# Fitting a minibinder to leucyl/phenylalanyl-tRNA--protein transferase

How can a small protein satisfy the backbone hydrogen bonds of an exposed strand while fitting around the bulky tryptophans and scattered charges nearby? This site on the Actinomycetota leucyl/phenylalanyl-tRNA--protein transferase poses that problem to a 63-residue minibinder.

Target sequence: MLTAYRLGVFPMGLGEGGTPPMGWWCPTWRGVLRPGHVHVSRSLRRSLRSFEVTVDEDFAAVVAACADPDRDGHWITPDVVAAYTELHALGWAHSVEVRDGDGTLVGGLYGIAVGGLFAGESMFHHATDASKAALVHLDRMIAADGDPRRIIDVQWRTPHLGSLGIEEIHRQEYLARLRLALEAPTPDLASLV

Starting binder: QKDQEDLLKLIDNKEFKGLTEEQLKEKAKKYYKENPNGKKFPEIVIIIVVGGKAYTFELSKNQ

Computed backbone of the complex, before any changes:
């Protein structure tokens, strides 16, 4: 699975509902965020003060929330969950948890860190701005060492994320940036919290 | 090295064994057109790995 991320592809079942046979997909247009360049509006900054954000405290809960069948999460099959759980145990997959003042998990994201690439797999929110809070915190962590080679890949751009400064780039440019990103050291995200 | 070995373990290439490159391309086209997630990507690259080889197919909705 890690080799796929180094090649700029993501795993996806070729069957209906993400079932086998397995394929490797690379969108021609890719959504990326340059670390440190997230746009934080005044209203978003206020919303962020109401959240507590952690890393790797409940990876299983974040993946389960992303895989909820009431969301567009049916492509996240039990086999996909098992694979990312193993990658998490090995230190490659990470989660960002967003909790409200009551301690309730209200948003989050998970993804893969390989060199200077963070590949965001999925995110969810139950409260306004909670998924944005996860991405802002991730951006700050990835940007902390100032390495210009780092990238955050969100794989596709959505209107929900457009206000945060996500850019859409062609596959050829993505692969060129990825080659540079892979030369950067993989961050220890747990130590950056 | 190890990452390529892990990738090969995750791909069921037995179902594609013995197919020609042209047959693999037709399968990739069919899967892309029939897969509901394919609607999200008007242009896509699909890679199929069989017998330690990677076949790359550039596809669009207009094919």
């Amino acid at each position: 699975m890690l080799t796929a991320y180094r090649l700029g592809v993501f795993p996806m079942g070729l069957g209906e509902g993400g079932t086998p046979p397995m394929g490797w997909w690379c969108p021609t247009w890719r959504g990326v965020l340059r670390p440190g360049h997230v746009h934080v509006s005044r209203s978003l900054r206020r919303s962020l003060r109401s959240f507590e954000v952690t890393v790797d405290e409940d990876f299983a809960a974040v993946v389960a929330a992303c895989a909820d069948p009431d969301r567009d999460g049916h492509w996240i099959t039990p086999d996909v969950v098992a694979a990312y759980t193993e990658l998490h145990a090995l230190g490659w997959a990470h989660s960002v948890e967003v909790r409200d003042g009551d301690g309730t998990l209200v948003g989050g994201l998970y993804g893969i860190a390989v060199g200077g690439l963070f590949a965001g797999e999925s995110m969810f929110h139950h409260a306004t701005d909670a998924s944005k809070a996860a991405l802002v915190h991730l951006d700050r962590m990835i940007a902390a060492d100032g390495d210009p080679r780092r990238i955050i890949d969100v794989q596709w751009r959505t209107p929900h994320l457009g206000s945060l400064g996500i850019e859409e780039i062609h596959r050829q440019e993505y692969l060129a940036r990825l080659r540079l990103a892979l030369e950067a050291p993989t961050p220890d995200l747990a130590s950056l919290v | 090295q190890k990452d390529q070995e892990d990738l090969l373990k995750l791909i069921d290439n037995k179902e594609f064994k013995g197919l020609t490159e042209e047959q693999l391309k037709e399968k990739a086209k069919k899967y892309y057109k029939e897969n509901p997630n394919g609607k999200k990507f008007p242009e896509i690259v699909i890679i199929i790995v069989v017998g330690g080889k990677a076949y790359t197919f550039e596809l669009s909705k207009n094919q």

The binder's first strand pairs with the backbone of target Trp24, Cys26 and Thr28. Each mutant is compared with its parent, the best design so far. All structures and binding changes here are computational predictions, not experimental observations.

## F41V and E43Y

Problem: What happens when F41V shrinks a loop residue and E43Y adds a ring to the first strand?

Solution: Computed binding goes down sharply, and the parent stays. In the parent, Phe41 rests against target Phe10 and Pro27, while Glu43 hydrogen-bonds with target Thr28. The mutant cannot be placed reliably, so its contacts are unknown, and neither mutation can be singled out.

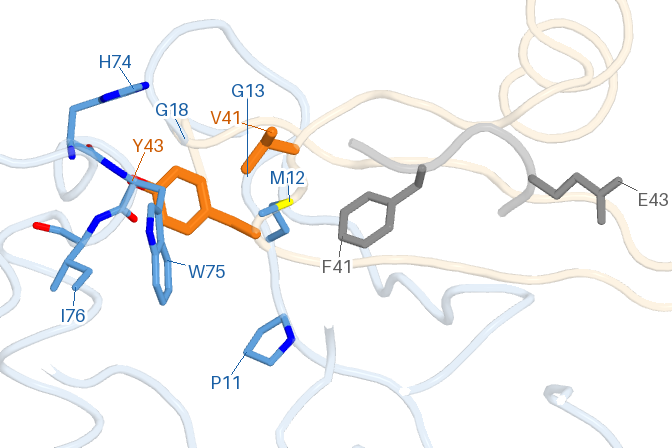
F41V and E43Y are laid onto the parent's pose, with old side chains gray, new ones orange and target residues, including Met12 and Trp75, blue. Only one of the repeated predictions is pictured each time, with dashes for its possible hydrogen bonds; the discussion ignores those that don't recur across predictions.

## G38L

Problem: What does G38L do by giving a loop glycine a side chain?

Solution: The mutant scores far above the parent and replaces it. Gly38 only grazes target Trp25, whereas Leu38 lies against target Phe10, Met12 and Trp25. Neighbouring contacts rearrange, but covering this hydrophobic patch probably explains the gain.

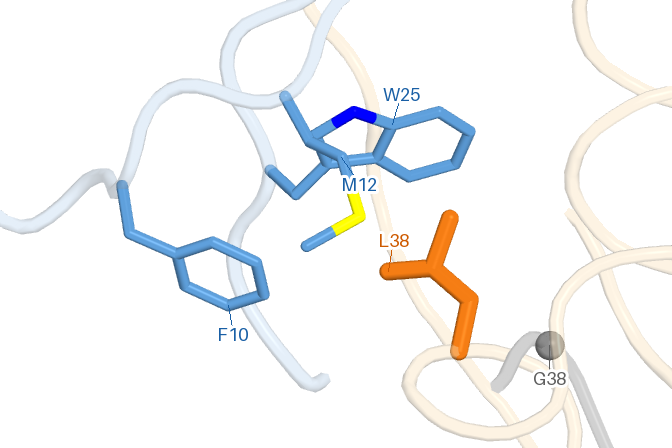
G38L is shown with target Phe10, Met12 and Trp25.

## Y31L and Y32I

Problem: Can aliphatic side chains replace two rings in the second helix, as in Y31L and Y32I?

Solution: This pair scores below the parent and is dropped. Tyr31 contacts target Met12, Gly13 and Leu14 and hydrogen-bonds to the Gly13 backbone, while Tyr32 meets target Trp25. In the mutant the binder shifts, putting Leu31 against target Pro21 and Ile32 against target Leu14. Binder Leu38 loses target Phe10 and Met12, which may add to the cost.

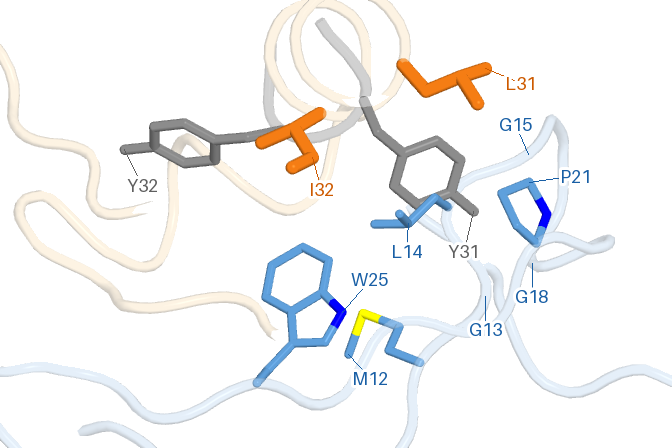
Y31L and Y32I appear with target Met12, Gly13, Leu14, Pro21 and Trp25.

## I46Y

Problem: How does the first strand respond to a larger side chain, I46Y?

Solution: Computed binding goes down, so Ile46 stays. Either residue touches target Gly23 and Trp25, but the mutant loses contacts made by binder Asn13, Tyr31 and Tyr32. The ring may be nudging those residues out of place.

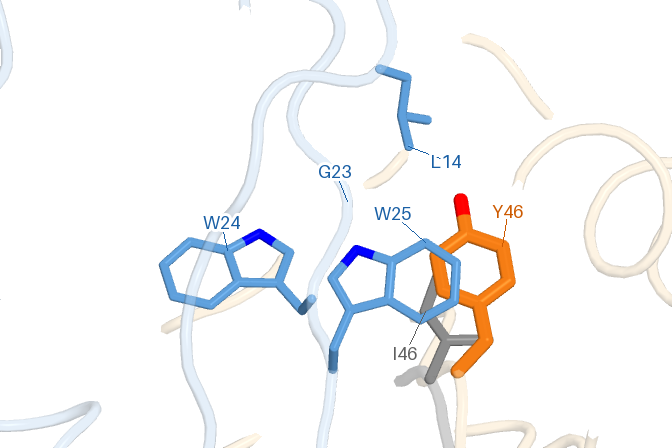
I46Y is drawn beside target Gly23, Trp24 and Trp25.

## N13M

Problem: What follows when N13M makes a polar loop residue hydrophobic?

Solution: The mutant scores far below the parent and is set aside. Asn13 touches target Pro21 and hydrogen-bonds to the backbone of target Met22. Met13 lies against target Met22 and Gly23 without that bond, suggesting that packing is a poor substitute for it.

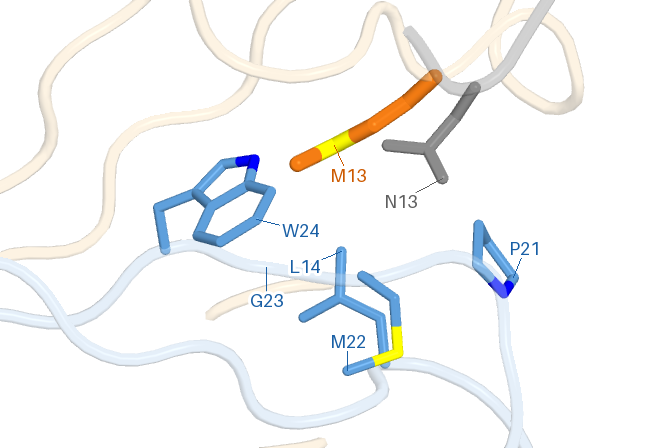
N13M is shown near target Pro21, Met22 and Gly23.

## N35Y and V45D

Problem: How does a loop aromatic, N35Y, combine with a strand charge, V45D?

Solution: Computed binding goes down, and neither is kept. Asn35 only brushes target Met12, while Tyr35 rests on it and hydrogen-bonds to the backbone of target Gly15. Asp45 keeps the strand pairing and trades valine's packing against target Arg171 for a salt bridge. The cost of stripping water from aspartate, or polar contacts lost elsewhere, may outweigh these additions.

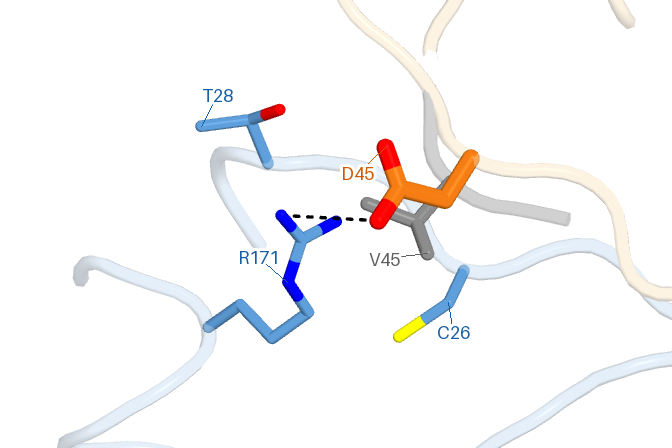
V45D appears with target Cys26, Thr28 and Arg171.

## K2F and N37K

Problem: What comes of K2F near the amino terminus together with N37K in a loop?

Solution: Computed binding goes up, making this the parent. Lys2 has no stable partner, but Phe2 reaches target Val9, Cys26, Arg171 and Leu175. Lys37 keeps asparagine's contact with target Trp75 and adds target Phe10 and Trp156, a salt bridge to Glu121 and a hydrogen bond to Gln155. Lysine's hydrocarbon stem and charged tip seem suited to this aromatic and acidic spot, though either mutation could supply the gain.

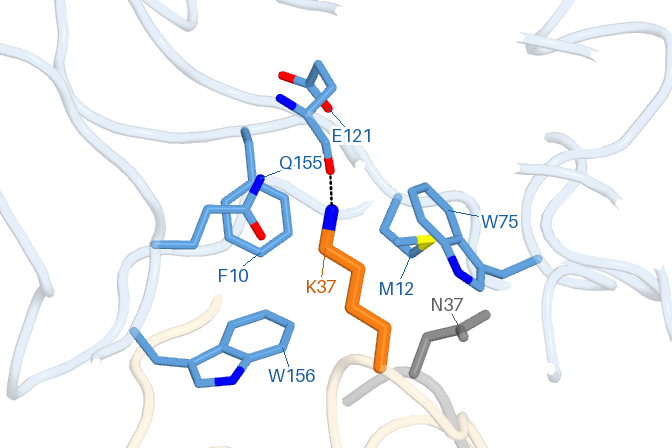
N37K is drawn among target Phe10, Trp75, Glu121, Gln155 and Trp156.

## V45L and I46A

Problem: What if V45L enlarges one strand residue while I46A trims the next?

Solution: The mutant scores above the parent, and both mutations carry forward. Leu45 retains valine's backbone bond to target Cys26 and adds packing against Cys26 and Arg171. Ala46 still touches target Trp25 but gives up isoleucine's contacts with target Leu14 and Gly23. Bulk may be more useful at 45 than at 46, although the effects are not separated.

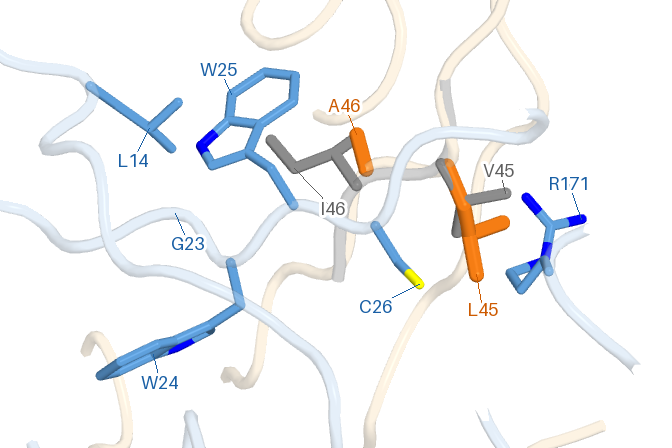
V45L and I46A are shown with target Leu14, Gly23, Trp25, Cys26 and Arg171.

## F41I

Problem: Does removing a loop ring through F41I matter?

Solution: Computed binding is about level, and Phe41 stays. Isoleucine keeps the contacts with target Pro27 and Trp156 while losing those with Phe10 and Gln155. A sizeable hydrophobic side chain seems sufficient here.

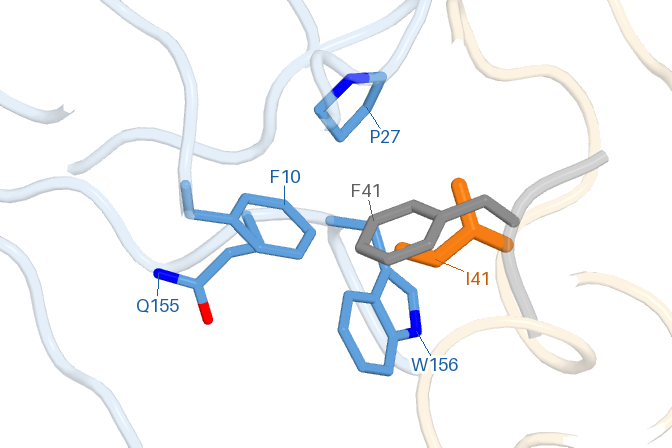
F41I appears beside target Phe10, Pro27, Gln155 and Trp156.

## L10F

Problem: Does adding a loop ring through L10F matter?

Solution: The mutant scores about the same as the parent, which keeps Leu10. Both side chains meet target Ala4, Leu7, Val9 and Trp24, so the extra bulk finds no new partner.

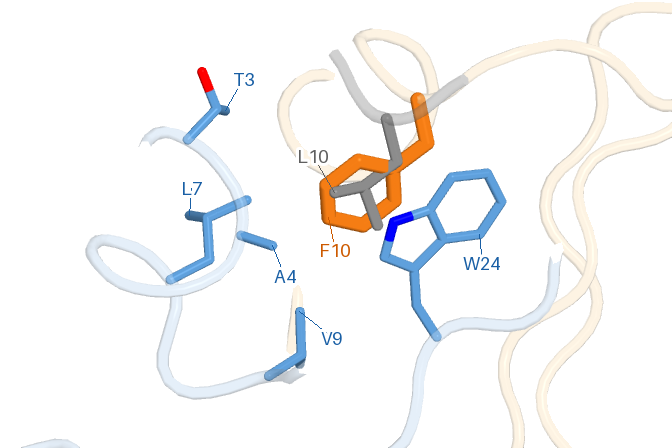
L10F is drawn with target Ala4, Leu7, Val9 and Trp24.

## I11P

Problem: How does the same loop take a proline, I11P?

Solution: Computed binding goes up, and the mutant becomes the parent. Pro11 touches target Trp24 as Ile11 does, and binder Leu10 loses target Val9, so contacts do not explain the gain. Proline restricts the backbone and may hold the loop near its bound shape.

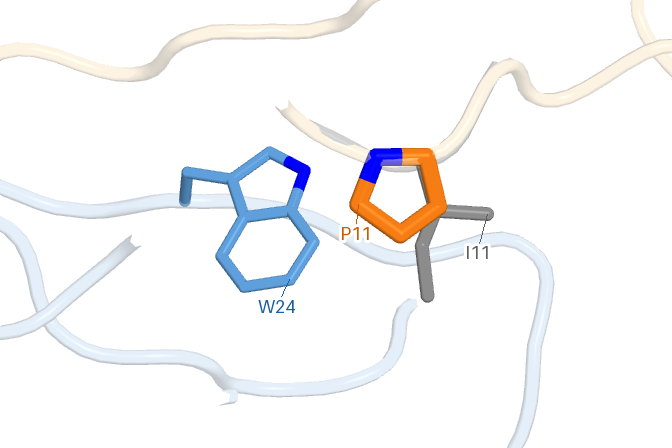
I11P is shown beside target Trp24.

## Y31E and E58M

Problem: What results when Y31E adds an acid to the second helix and E58M removes one from the second strand?

Solution: Computed binding hardly moves, so the parent stands. Glu31 keeps tyrosine's contacts with target Leu14 and Trp25, loses Met12, and hydrogen-bonds to the target backbone at Gly18 instead of Gly13. Met58 forfeits glutamate's salt bridge and only skims target Thr28 and Arg171. The mutations may each be neutral, or they may offset one another.

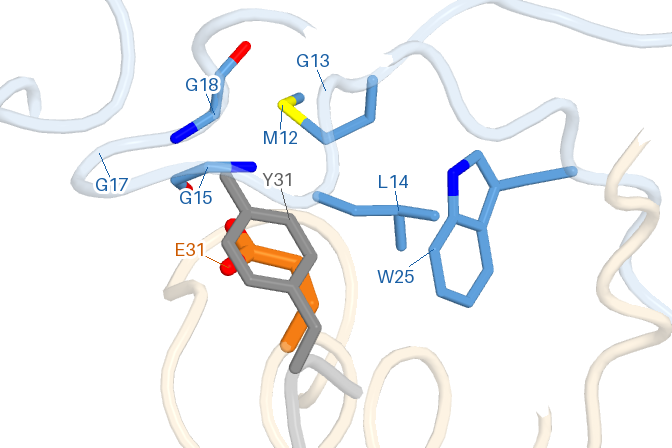
Y31E appears with target Met12, Gly13, Leu14, Gly18 and Trp25.

## N35V and L45I

Problem: How do the beta-branched side chains of N35V and L45I fare?

Solution: Together they score below the parent and are discarded. Val35 touches target Met12, as asparagine does. Ile45 keeps the backbone bond and the contact with target Arg171 but lacks leucine's packing against target Cys26. Binder Glu58 also loses its salt bridge to Arg171. Leucine's shape may fit better, but N35V could share the blame.

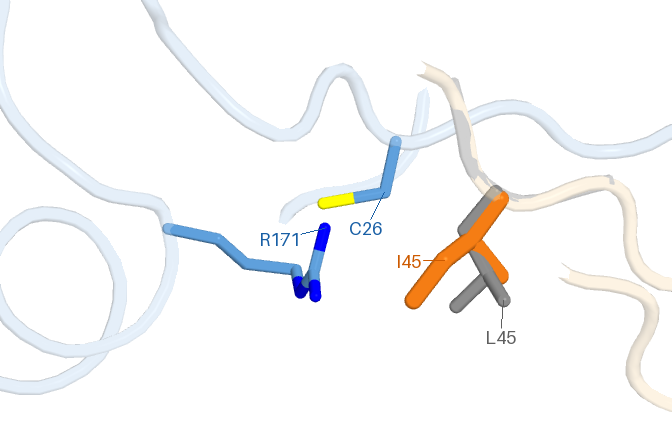
L45I is drawn with target Cys26 and Arg171.

## N13L

Problem: Can leucine stand in for the similarly sized asparagine in N13L?

Solution: Computed binding goes down, and Asn13 remains. Leu13 still touches target Pro21 but loses both the packing and the backbone hydrogen bond at target Met22. Methionine also lacks that bond, which supports a role for asparagine's amide.

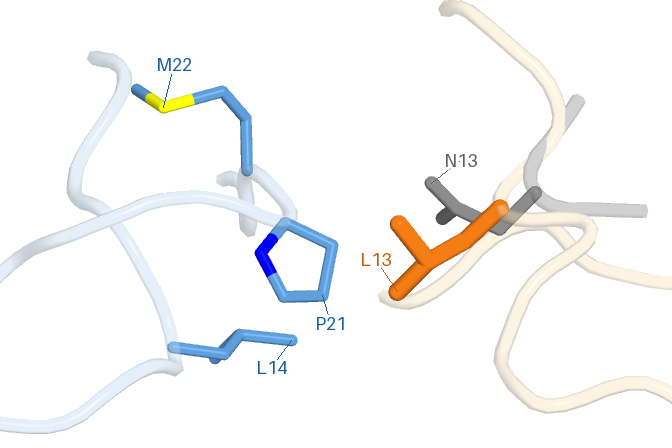
N13L is shown near target Leu14, Pro21 and Met22.

## F16W and N35Y

Problem: What happens when F16W and N35Y put large aromatics in two loops?

Solution: The mutant scores below the parent and is not kept. Like the residues they replace, Trp16 meets target Leu14 and Pro21, and Tyr35 meets target Met12. Binder Tyr31, however, loses target Met12 and Gly13, and its hydrogen bond moves to the backbone of target Leu14. Either larger ring might be displacing it.

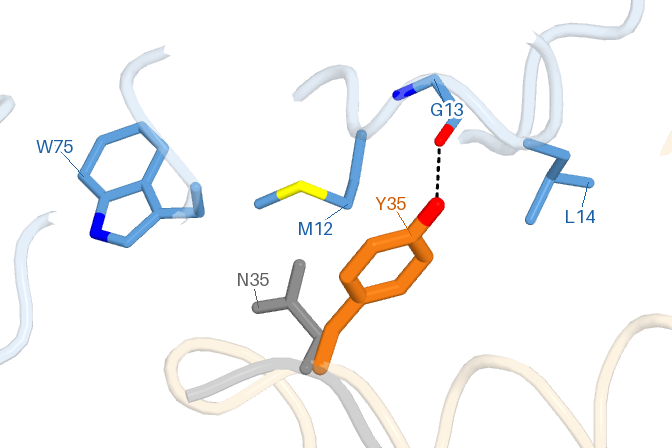
N35Y appears with target Met12, Gly13, Leu14 and Trp75.

## What this target wants from a binder

The best design combines K2F, I11P, N37K, G38L, V45L and I46A, and its computed binding is far above that of the start.

Final binder: QFDQEDLLKLPDNKEFKGLTEEQLKEKAKKYYKENPKLKKFPEILAIIVVGGKAYTFELSKNQ

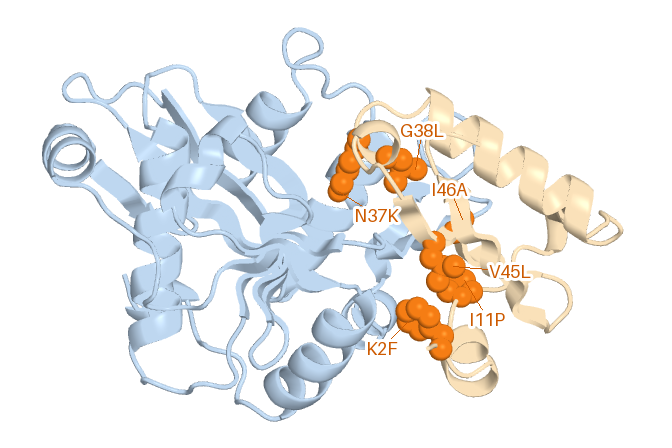
The final complex shows the target in pale blue and the binder in pale orange, with side chains that differ from the start as orange spheres.

The predictions favor a strand whose positions 43, 45 and 47 pair with target Thr28, Cys26 and Trp24, surrounded by hydrophobic packing. The clearest individual gains come from leucine at 38, over target Phe10, Met12 and Trp25, and proline at 11, beside target Trp24. Asparagine is preferred at 13, apparently for its bond to the target backbone.

With support only from paired mutations, the predictions also favor phenylalanine at 2, lysine at 37 reaching target Glu121, and leucine at 45 next to alanine at 46. Position 10 accepts leucine or phenylalanine, and 41 accepts phenylalanine or isoleucine.

They disfavor hydrophobic replacements at 13 and tyrosine at 46. They also argue against Y31L with Y32I, F41V with E43Y, and the tested pairs that replace binder Asn35, although the responsible mutation in each pair is unresolved.